# Mutating a minibinder against a bacterial SUF system NifU family Fe-S cluster assembly protein

Target sequence: MTNELMMLYQQLIVDHGKNPRNFGCMPDCSHHQEGHNPVCGDELTLYLSIKSNLIEDAMFSGKGCAISMASASLMTSAIKGHTVEYANELFQSFHQLMLEEEAPELDLGKIAVLSGVKKFPTRIKCATLGWHALKNILENKNEVAKTE

Starting binder: SRVVREFERFERVAEALKKFLSEEDRNIVEIFLETLADLVEEDLREGEIHVNVFDDQIEEIEEVYAEKLSPRDRRVLERRARRFKRAVRRAAQ

A model of the two together, with the target as the first chain:
């Protein structure tokens, strides 16, 4: 863990914790999913508007630590305007970065800076909360088309 | 202000306890304390206190010290952290 990574991690957590992007409810969403972290009590809800495998909009609401807020802020910004398939690849790359000792396949950009949380193992679940909500939505979406 | 005084007290304790940390961990604490100093100045100046960001930064510092302090020193750091977080909450009301 380098001092440069830790400085960037701190700046990212502060910026997105103070000013989360895509924060708010989406009453007319096509999909939503709650996420709960039973250890720290963090709660969030992810909202997606999906049409024809395109994620047209992404928002989140809830109560959580700055790490969970910043992670969801970065995630929603990264998937907005992209396909469901891209979001699945992004989730897999994030999982590789945070929970596996493999290099992520996608360039995660600013999301890669969240790996600084690995210095604080008790906080890893905070960083993954929104991503688990994303995974749950995407698994349901991927099953729908087969019955046609 | 109370937030400034409690930050300075927390900072003084963290600085005194750095002797129990590796060089790498001392550098991390220094980075986090500078971040807290900026956060105190910015939020007080702007009149908007981001309690969750303060809580996270304070708790991450405590975690750097986890299992590296005697029980007595850990309690001292934890007491300062609680008082600092309380001052932040009071300022946010």
């Amino acid at each position: 863990m380098t001092n440069e990574l830790m400085m960037l991690y701190q700046q990212l957590i502060v910026d997105h914790g103070k000013n989360p992007r895509n924060f708010g409810c989406m009453p007319d969403c096509s999909h939503h999913q709650e996420g709960h972290n039973p250890v720290c009590g963090d709660e969030l809800t992810l909202y997606l508007s999906i049409k024809s495998n395109l994620i047209e909009d992404a928002m989140f609401s809830g109560k959580g630590c700055a790490i969970s807020m910043a992670s969801a802020s970065l995630m929603t910004s990264a998937i907005k305007g992209h396909t469901v398939e891209y979001a699945n690849e992004l989730f897999q790359s994030f999982h590789q970065l945070m929970l596996e000792e493999e290099a992520p396949e996608l360039d995660l950009g600013k999301i890669a800076v969240l790996s600084g949380v690995k210095k604080f193992p008790t906080r890893i679940k905070c960083a993954t909360l929104g991503w688990h909500a994303l995974k749950n939505i995407l698994e349901n979406k991927n099953e729908v088309a087969k019955t046609e | 202000s109370r937030v400034v005084r409690e930050f300075e007290r927390f900072e003084r304790v963290a600085e005194a306890l750095k002797k129990f940390l590796s060089e790498e961990d001392r550098n991390i604490v220094e980075i986090f304390l500078e971040t807290l100093a900026d956060l105190v100045e910015e939020d007080l100046r702007e009149g908007e206190i981001h309690v969750n960001v303060f809580d996270d930064q304070i708790e991450e510092i405590e975690e750097v010290y986890a299992e590296k302090l005697s029980p007595r020193d850990r309690r001292v750091l934890e007491r300062r952290a609680r008082r600092f977080k309380r001052a932040v909450r009071r300022a946010a009301q």

All structures and outcomes here come from computer prediction, and none has been confirmed by experiment.

## Trial 1: Y65→F

Binder Y65, in helix 3, has no steady target contact. Does removing its hydroxyl matter?

The prediction is essentially unchanged. F65 also stays off the target, although a few contacts elsewhere shift. The starting design remains the baseline.

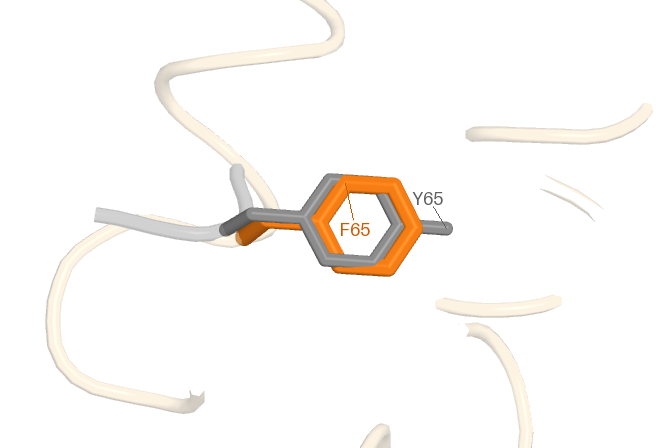
Y65→F, with no target residue near enough to draw; close-ups show old side chains in gray, new ones in orange and target residues in blue. The close-ups each come from a single predicted structure, whose polar contacts are dashed; a bond that most other predictions lack is treated as absent in the text.

## Trial 2: N27→W

Binder N27, in helix 2, only grazes target N3. What happens with tryptophan there?

The result is a large predicted loss, and the mutation is dropped. The binder can no longer be placed with confidence, perhaps because the bulky ring crowds the target's N-terminal end.

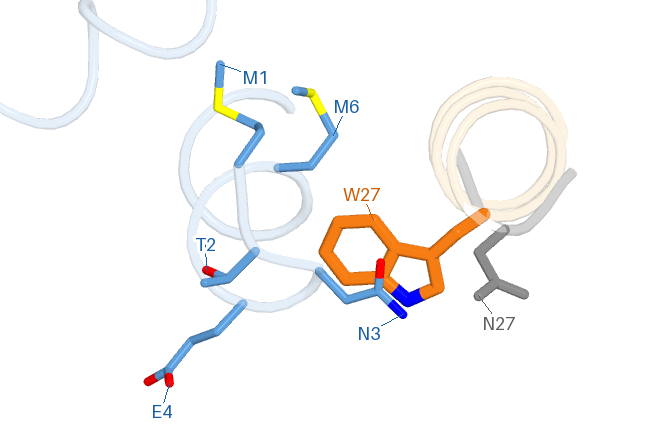
N27→W, overlaid on the baseline pose, near target M1, T2, N3, E4 and M6.

## Trial 3: V88→L

Binder V88, in helix 4, makes no lasting contact with the target. What does a larger aliphatic residue do?

It is expected to neither help nor hurt. L88 is equally uninvolved in the interface, and the baseline stands.

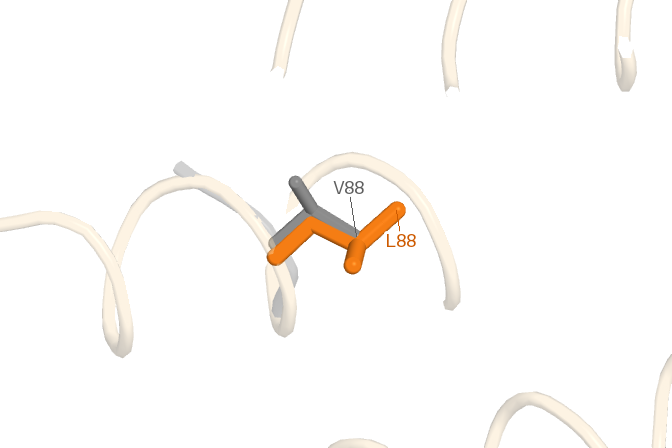
V88→L, with no target residue within drawing range.

## Trial 4: F32→H/H50→N/E63→Q

Binder F32 (helix 2) packs against target M6, Q10 and F120, and loop residue H50 against target K18. Binder E63 (helix 3) touches F120, hydrogen-bonds to T122 and forms a salt bridge with R123. How do these mutations fare together?

They make a much poorer predicted binder and are discarded. H32 keeps its neighbors and adds a hydrogen bond to Q10, while N50 still meets K18. Q63 loses the salt bridge and the bond to T122's backbone. Neutralizing position 63 or making 32 more polar could be responsible, but neither is tested alone.

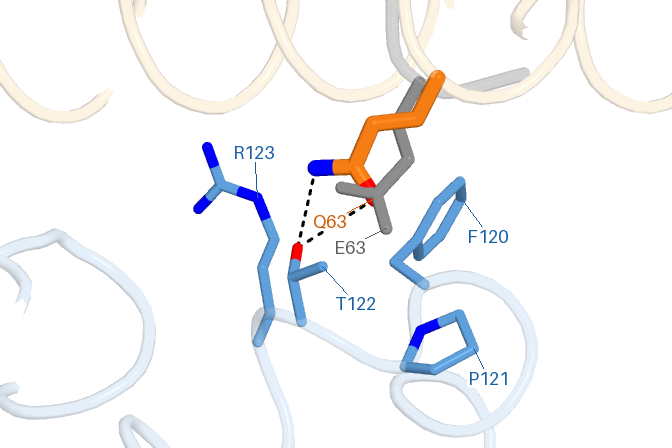
E63→Q beside target F120, P121, T122 and R123.

## Trial 5: K18→A/D56→T/E59→D

The binder's own K18, in helix 1, has no steady target contact. In helix 3, D56 rests against target A66 and I67, and both D56 and E59 pair with target R123. What follows from changing all three?

The set brings a predicted gain and becomes the baseline. T56 gives up its salt bridge but keeps its packing and hydrogen-bonds to A66's backbone. D59 still pairs with R123, and A18 stays off the target. Threonine's hydroxyl and methyl plausibly suit this partly nonpolar spot, though the credit cannot be divided.

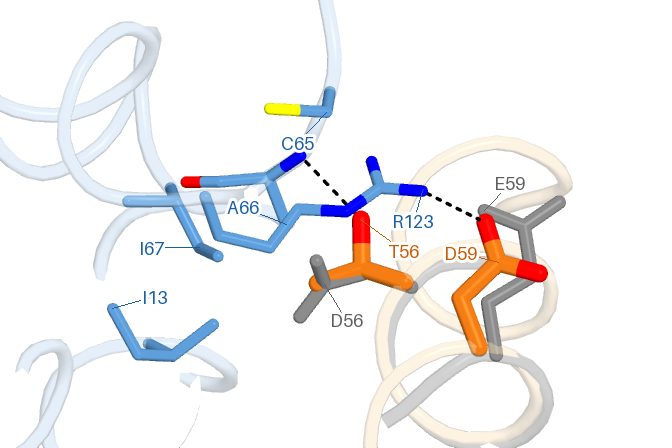
D56→T and E59→D with target I13, C65, A66, I67 and R123.

## Trial 6: E24→M/D43→N/E63→D

In binder helix 2, E24 brushes target M1 and D43 forms a salt bridge with target K18. Binder E63 touches F120 and hydrogen-bonds to T122. What is the combined effect?

It is expected to hurt badly, so the baseline stays. The binder shifts, none of the new residues holds a steady contact, and D59 loses target R123. Aspartate may be too short to reach T122, but the charges removed at 24 and 43 could matter too.

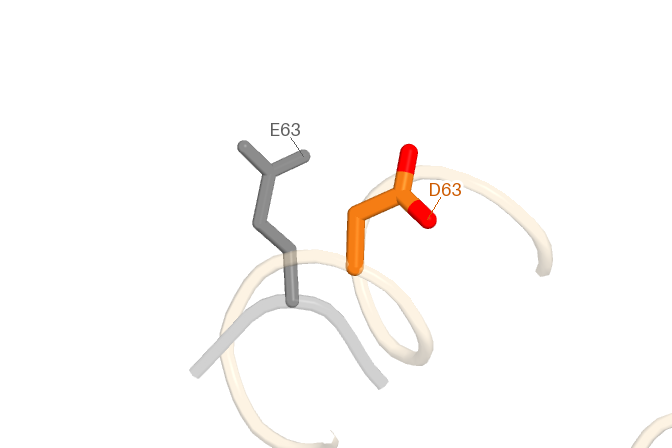
E63→D, with the baseline overlaid on the variant's pose and no target residue near enough to draw.

## Trial 7: D25→E

Binder D25, in helix 2, pairs with target K119. Does a longer acid change anything?

The prediction barely moves, and D25 is kept. E25 has no steady contact, suggesting that this salt bridge contributes little.

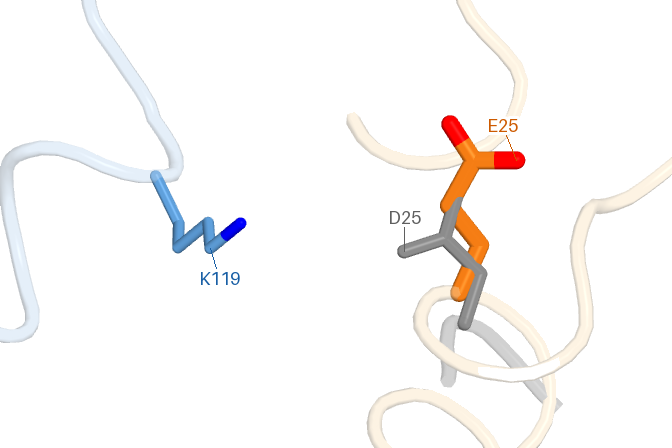
D25→E near target K119.

## Trial 8: I31→E/T56→D/E60→M

Binder I31 (helix 2) lies against target N3 and M7, and T56 against A66 and I67. Binder E60 (helix 3) hydrogen-bonds to Y9 and touches F120. How does this set compare?

A large predicted loss rules it out. E31 only skims M7 and Q10. D56 regains R123 but loses the backbone bond to A66, and M60 sits against I67, F120 and R123. A charge beside nonpolar M7 is one plausible cost among several.

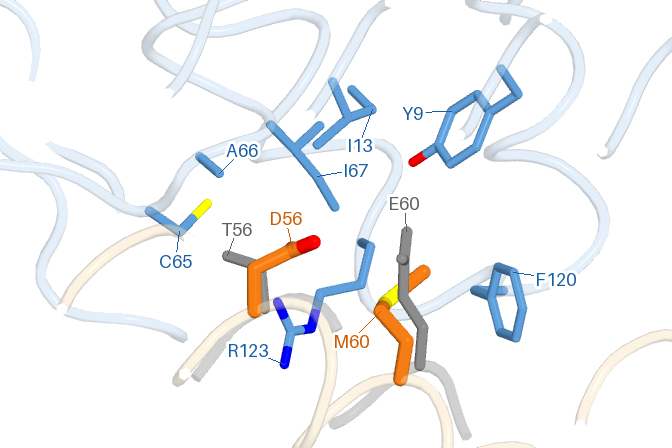
T56→D and E60→M among target Y9, I13, C65, A66, I67, F120 and R123.

## Trial 9: N52→H

Binder N52, in helix 3, hydrogen-bonds to the backbone of target G64. What does histidine do here?

Predicted binding is about the same, and N52 stays. H52 bonds to G17's backbone instead and touches G17 and A66, apparently an even trade.

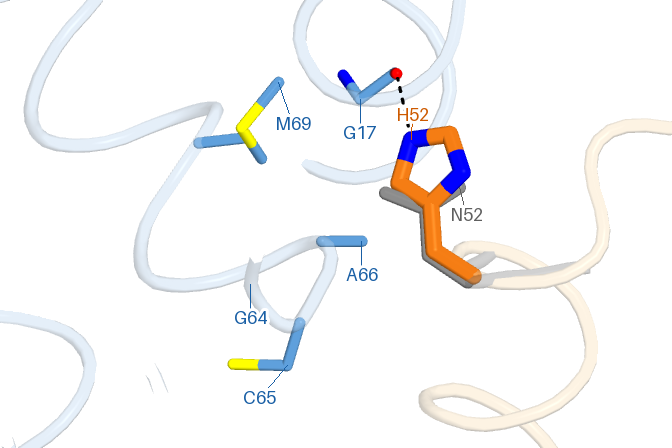
N52→H with target G17, G64, C65, A66 and M69.

## Trial 10: I28→T/L39→E/E60→K

In binder helix 2, I28 packs against target M6 and K119, and L39 against target K18. Binder E60 meets Y9 and F120. What comes of two polar substitutions and a charge reversal?

The variant is a far poorer predicted binder and is set aside. No reliable pose emerges, so contacts cannot explain the result. Lost nonpolar packing and a positive charge near target R123 are both possibilities.

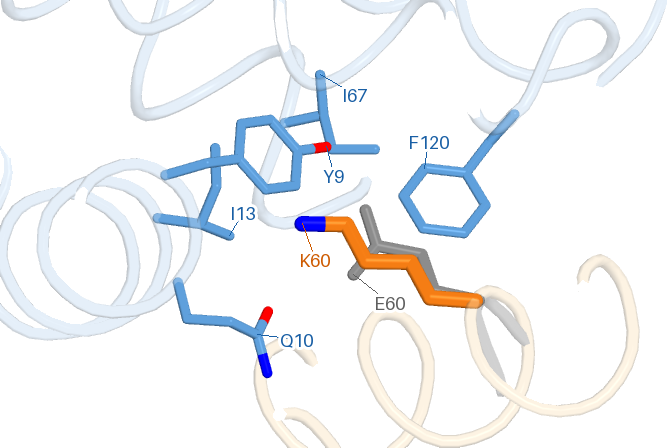
E60→K, overlaid on the baseline pose, near target Y9, Q10, I13, I67 and F120.

## Trial 11: Q57→F

Binder Q57, in helix 3, hydrogen-bonds to target Q10. How does an aromatic ring compare?

It is expected to help, and F57 joins the baseline. The ring lies against Q10, I13 and V14, probably covering nonpolar surface that glutamine used poorly. Target Q10 now hydrogen-bonds to binder T35, and binder N27 settles against target N3.

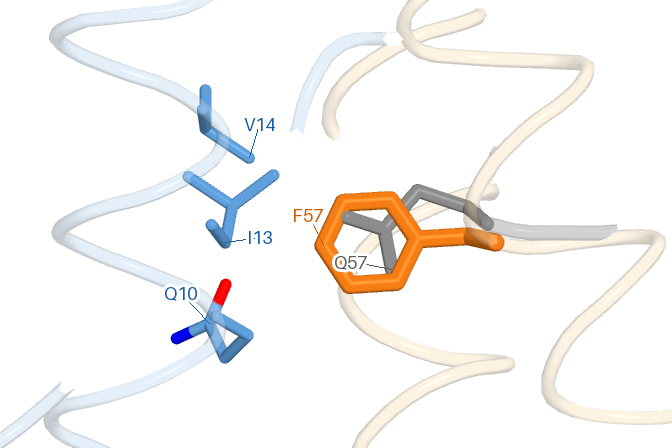
Q57→F beside target Q10, I13 and V14.

## Trial 12: E60→M

Binder E60 hydrogen-bonds to target Y9 and packs against Y9 and F120. What does methionine do on its own?

There is no clear predicted change, so E60 remains. M60 keeps the packing without the hydrogen bond, and binder V64 picks up F120. This points toward the other mutations in trial 8, although the baseline differed then.

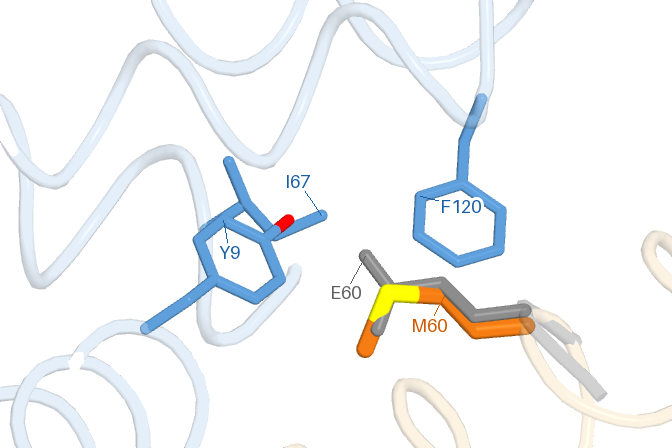
E60→M with target Y9, I67 and F120.

## Trial 13: E42→Q

Binder E42, in helix 2, forms a salt bridge with target K18. Does its charge matter?

The predicted effect is negligible, and the baseline holds. Q42 hydrogen-bonds to the same lysine, which seems sufficient.

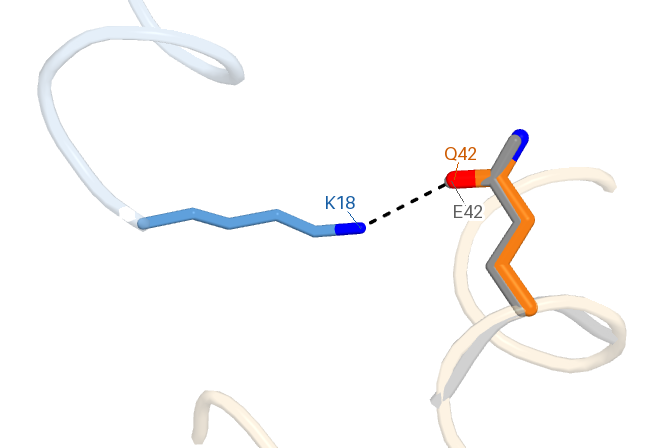
E42→Q beside target K18.

## Trial 14: I31→Y/E42→Q/T56→S

Binder I31 packs against target N3, M6 and M7, and E42 pairs with target K18. Binder T56 bonds to A66's backbone and touches A66 and I67. What do these mutations do together?

They give a predicted loss and are not kept. Y31 loses M6, Q42 hydrogen-bonds to K18, and S56 keeps the backbone bond but loses its packing. Since E42→Q is neutral alone, the tyrosine or the missing threonine methyl is the likelier cause.

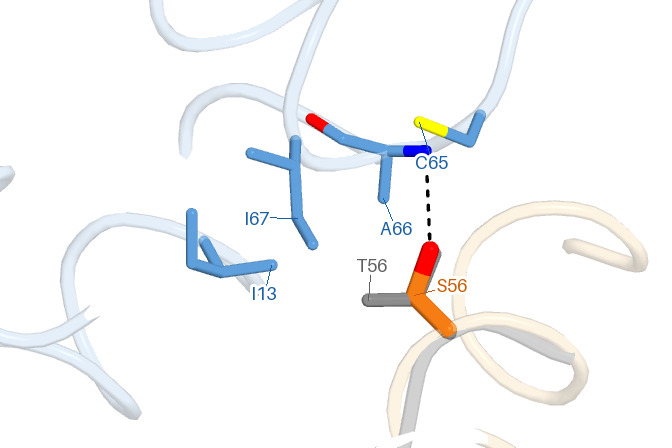
T56→S with target I13, C65, A66 and I67.

## Trial 15: E24→L

In the current baseline, binder E24 hydrogen-bonds to the backbone of target M1. How does leucine fare?

It is expected to hurt severely, and E24 stays. The model finds no convincing placement for the binder. Leucine cannot make that bond, so this position may need a polar group, which would also fit trial 6.

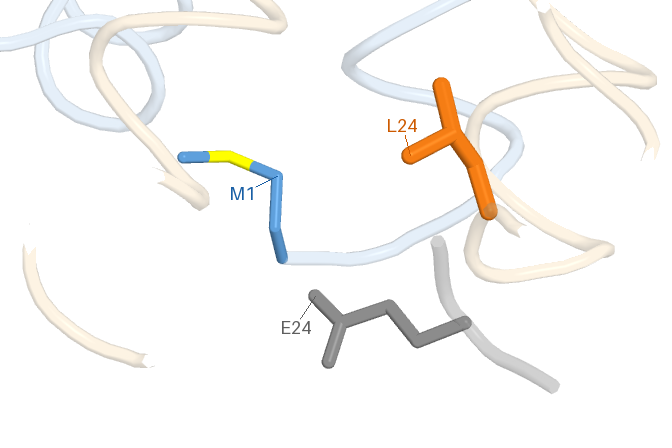
E24→L, overlaid on the baseline pose, near target M1.

## Trial 16: I31→L/F54→H/E60→M

Binder I31 touches target N3, M6 and M7, and E60 touches Y9 and F120. Binder F54, in helix 3, has no steady target contact. What results from replacing all three?

The variant is predicted to bind about equally well, leaving the baseline in place. L31 contacts M6, M7 and Q10, M60 keeps Y9 and F120, and H54 stays off the target. Leucine apparently preserves the packing that matters.

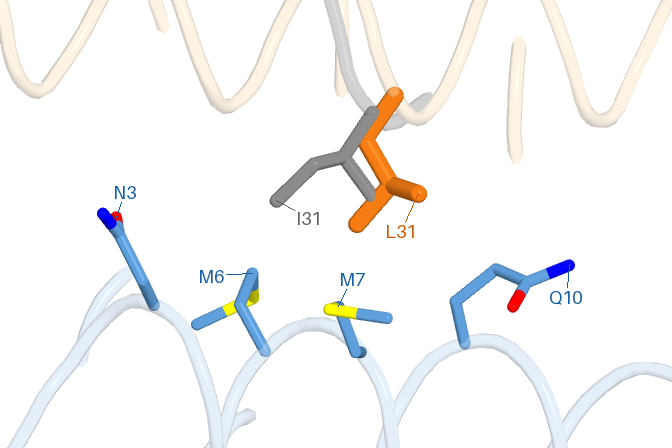
I31→L with target N3, M6, M7 and Q10.

## The resulting design

The best design carries K18→A/D56→T/Q57→F/E59→D. It is a far better predicted binder than the start, with a confidently modelled interface.

Its sequence: SRVVREFERFERVAEALAKFLSEEDRNIVEIFLETLADLVEEDLREGEIHVNVFDTFIDEIEEVYAEKLSPRDRRVLERRARRFKRAVRRAAQ

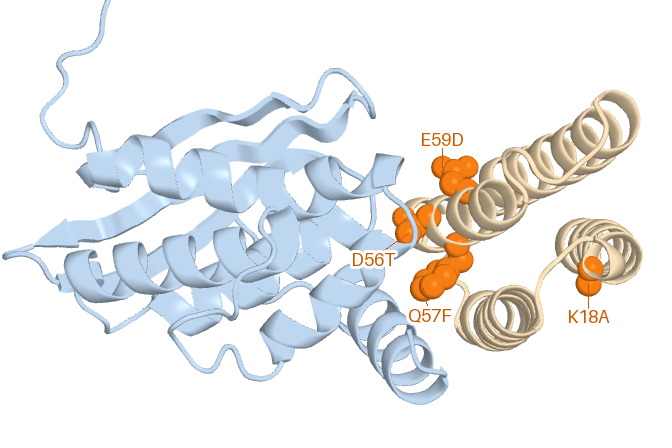
The whole complex, with the target pale blue, the binder pale orange and side chains that differ from the start as orange spheres.

## What the predictions favor

Binder helices 2 and 3 carry the interface. The predictions favor nonpolar side chains against the target's N-terminal helix, most clearly phenylalanine at 57 over target I13 and V14. I28, F32 and isoleucine or leucine at 31 cover the area around target M6 and M7. Threonine at 56 offers both packing and a backbone bond at target A66.

Around this core, the predictions favor glutamate at 24 for target M1, an acid at 59 for R123 and glutamate at 63 for T122. Binder L39, E42, D43 and H50 surround target K18. The preferences at 28, 31, 32, 56, 59 and 63 rest on combined mutations and are less certain.

Binder positions 25, 42, 52 and 60 tolerate certain substitutions, and conservative changes at 65 and 88, away from the target, make little difference. The clearest things to avoid are tryptophan at 27 and leucine at 24. Sets that make the nonpolar contacts more polar, or that shorten or neutralize E63, also bring large predicted losses.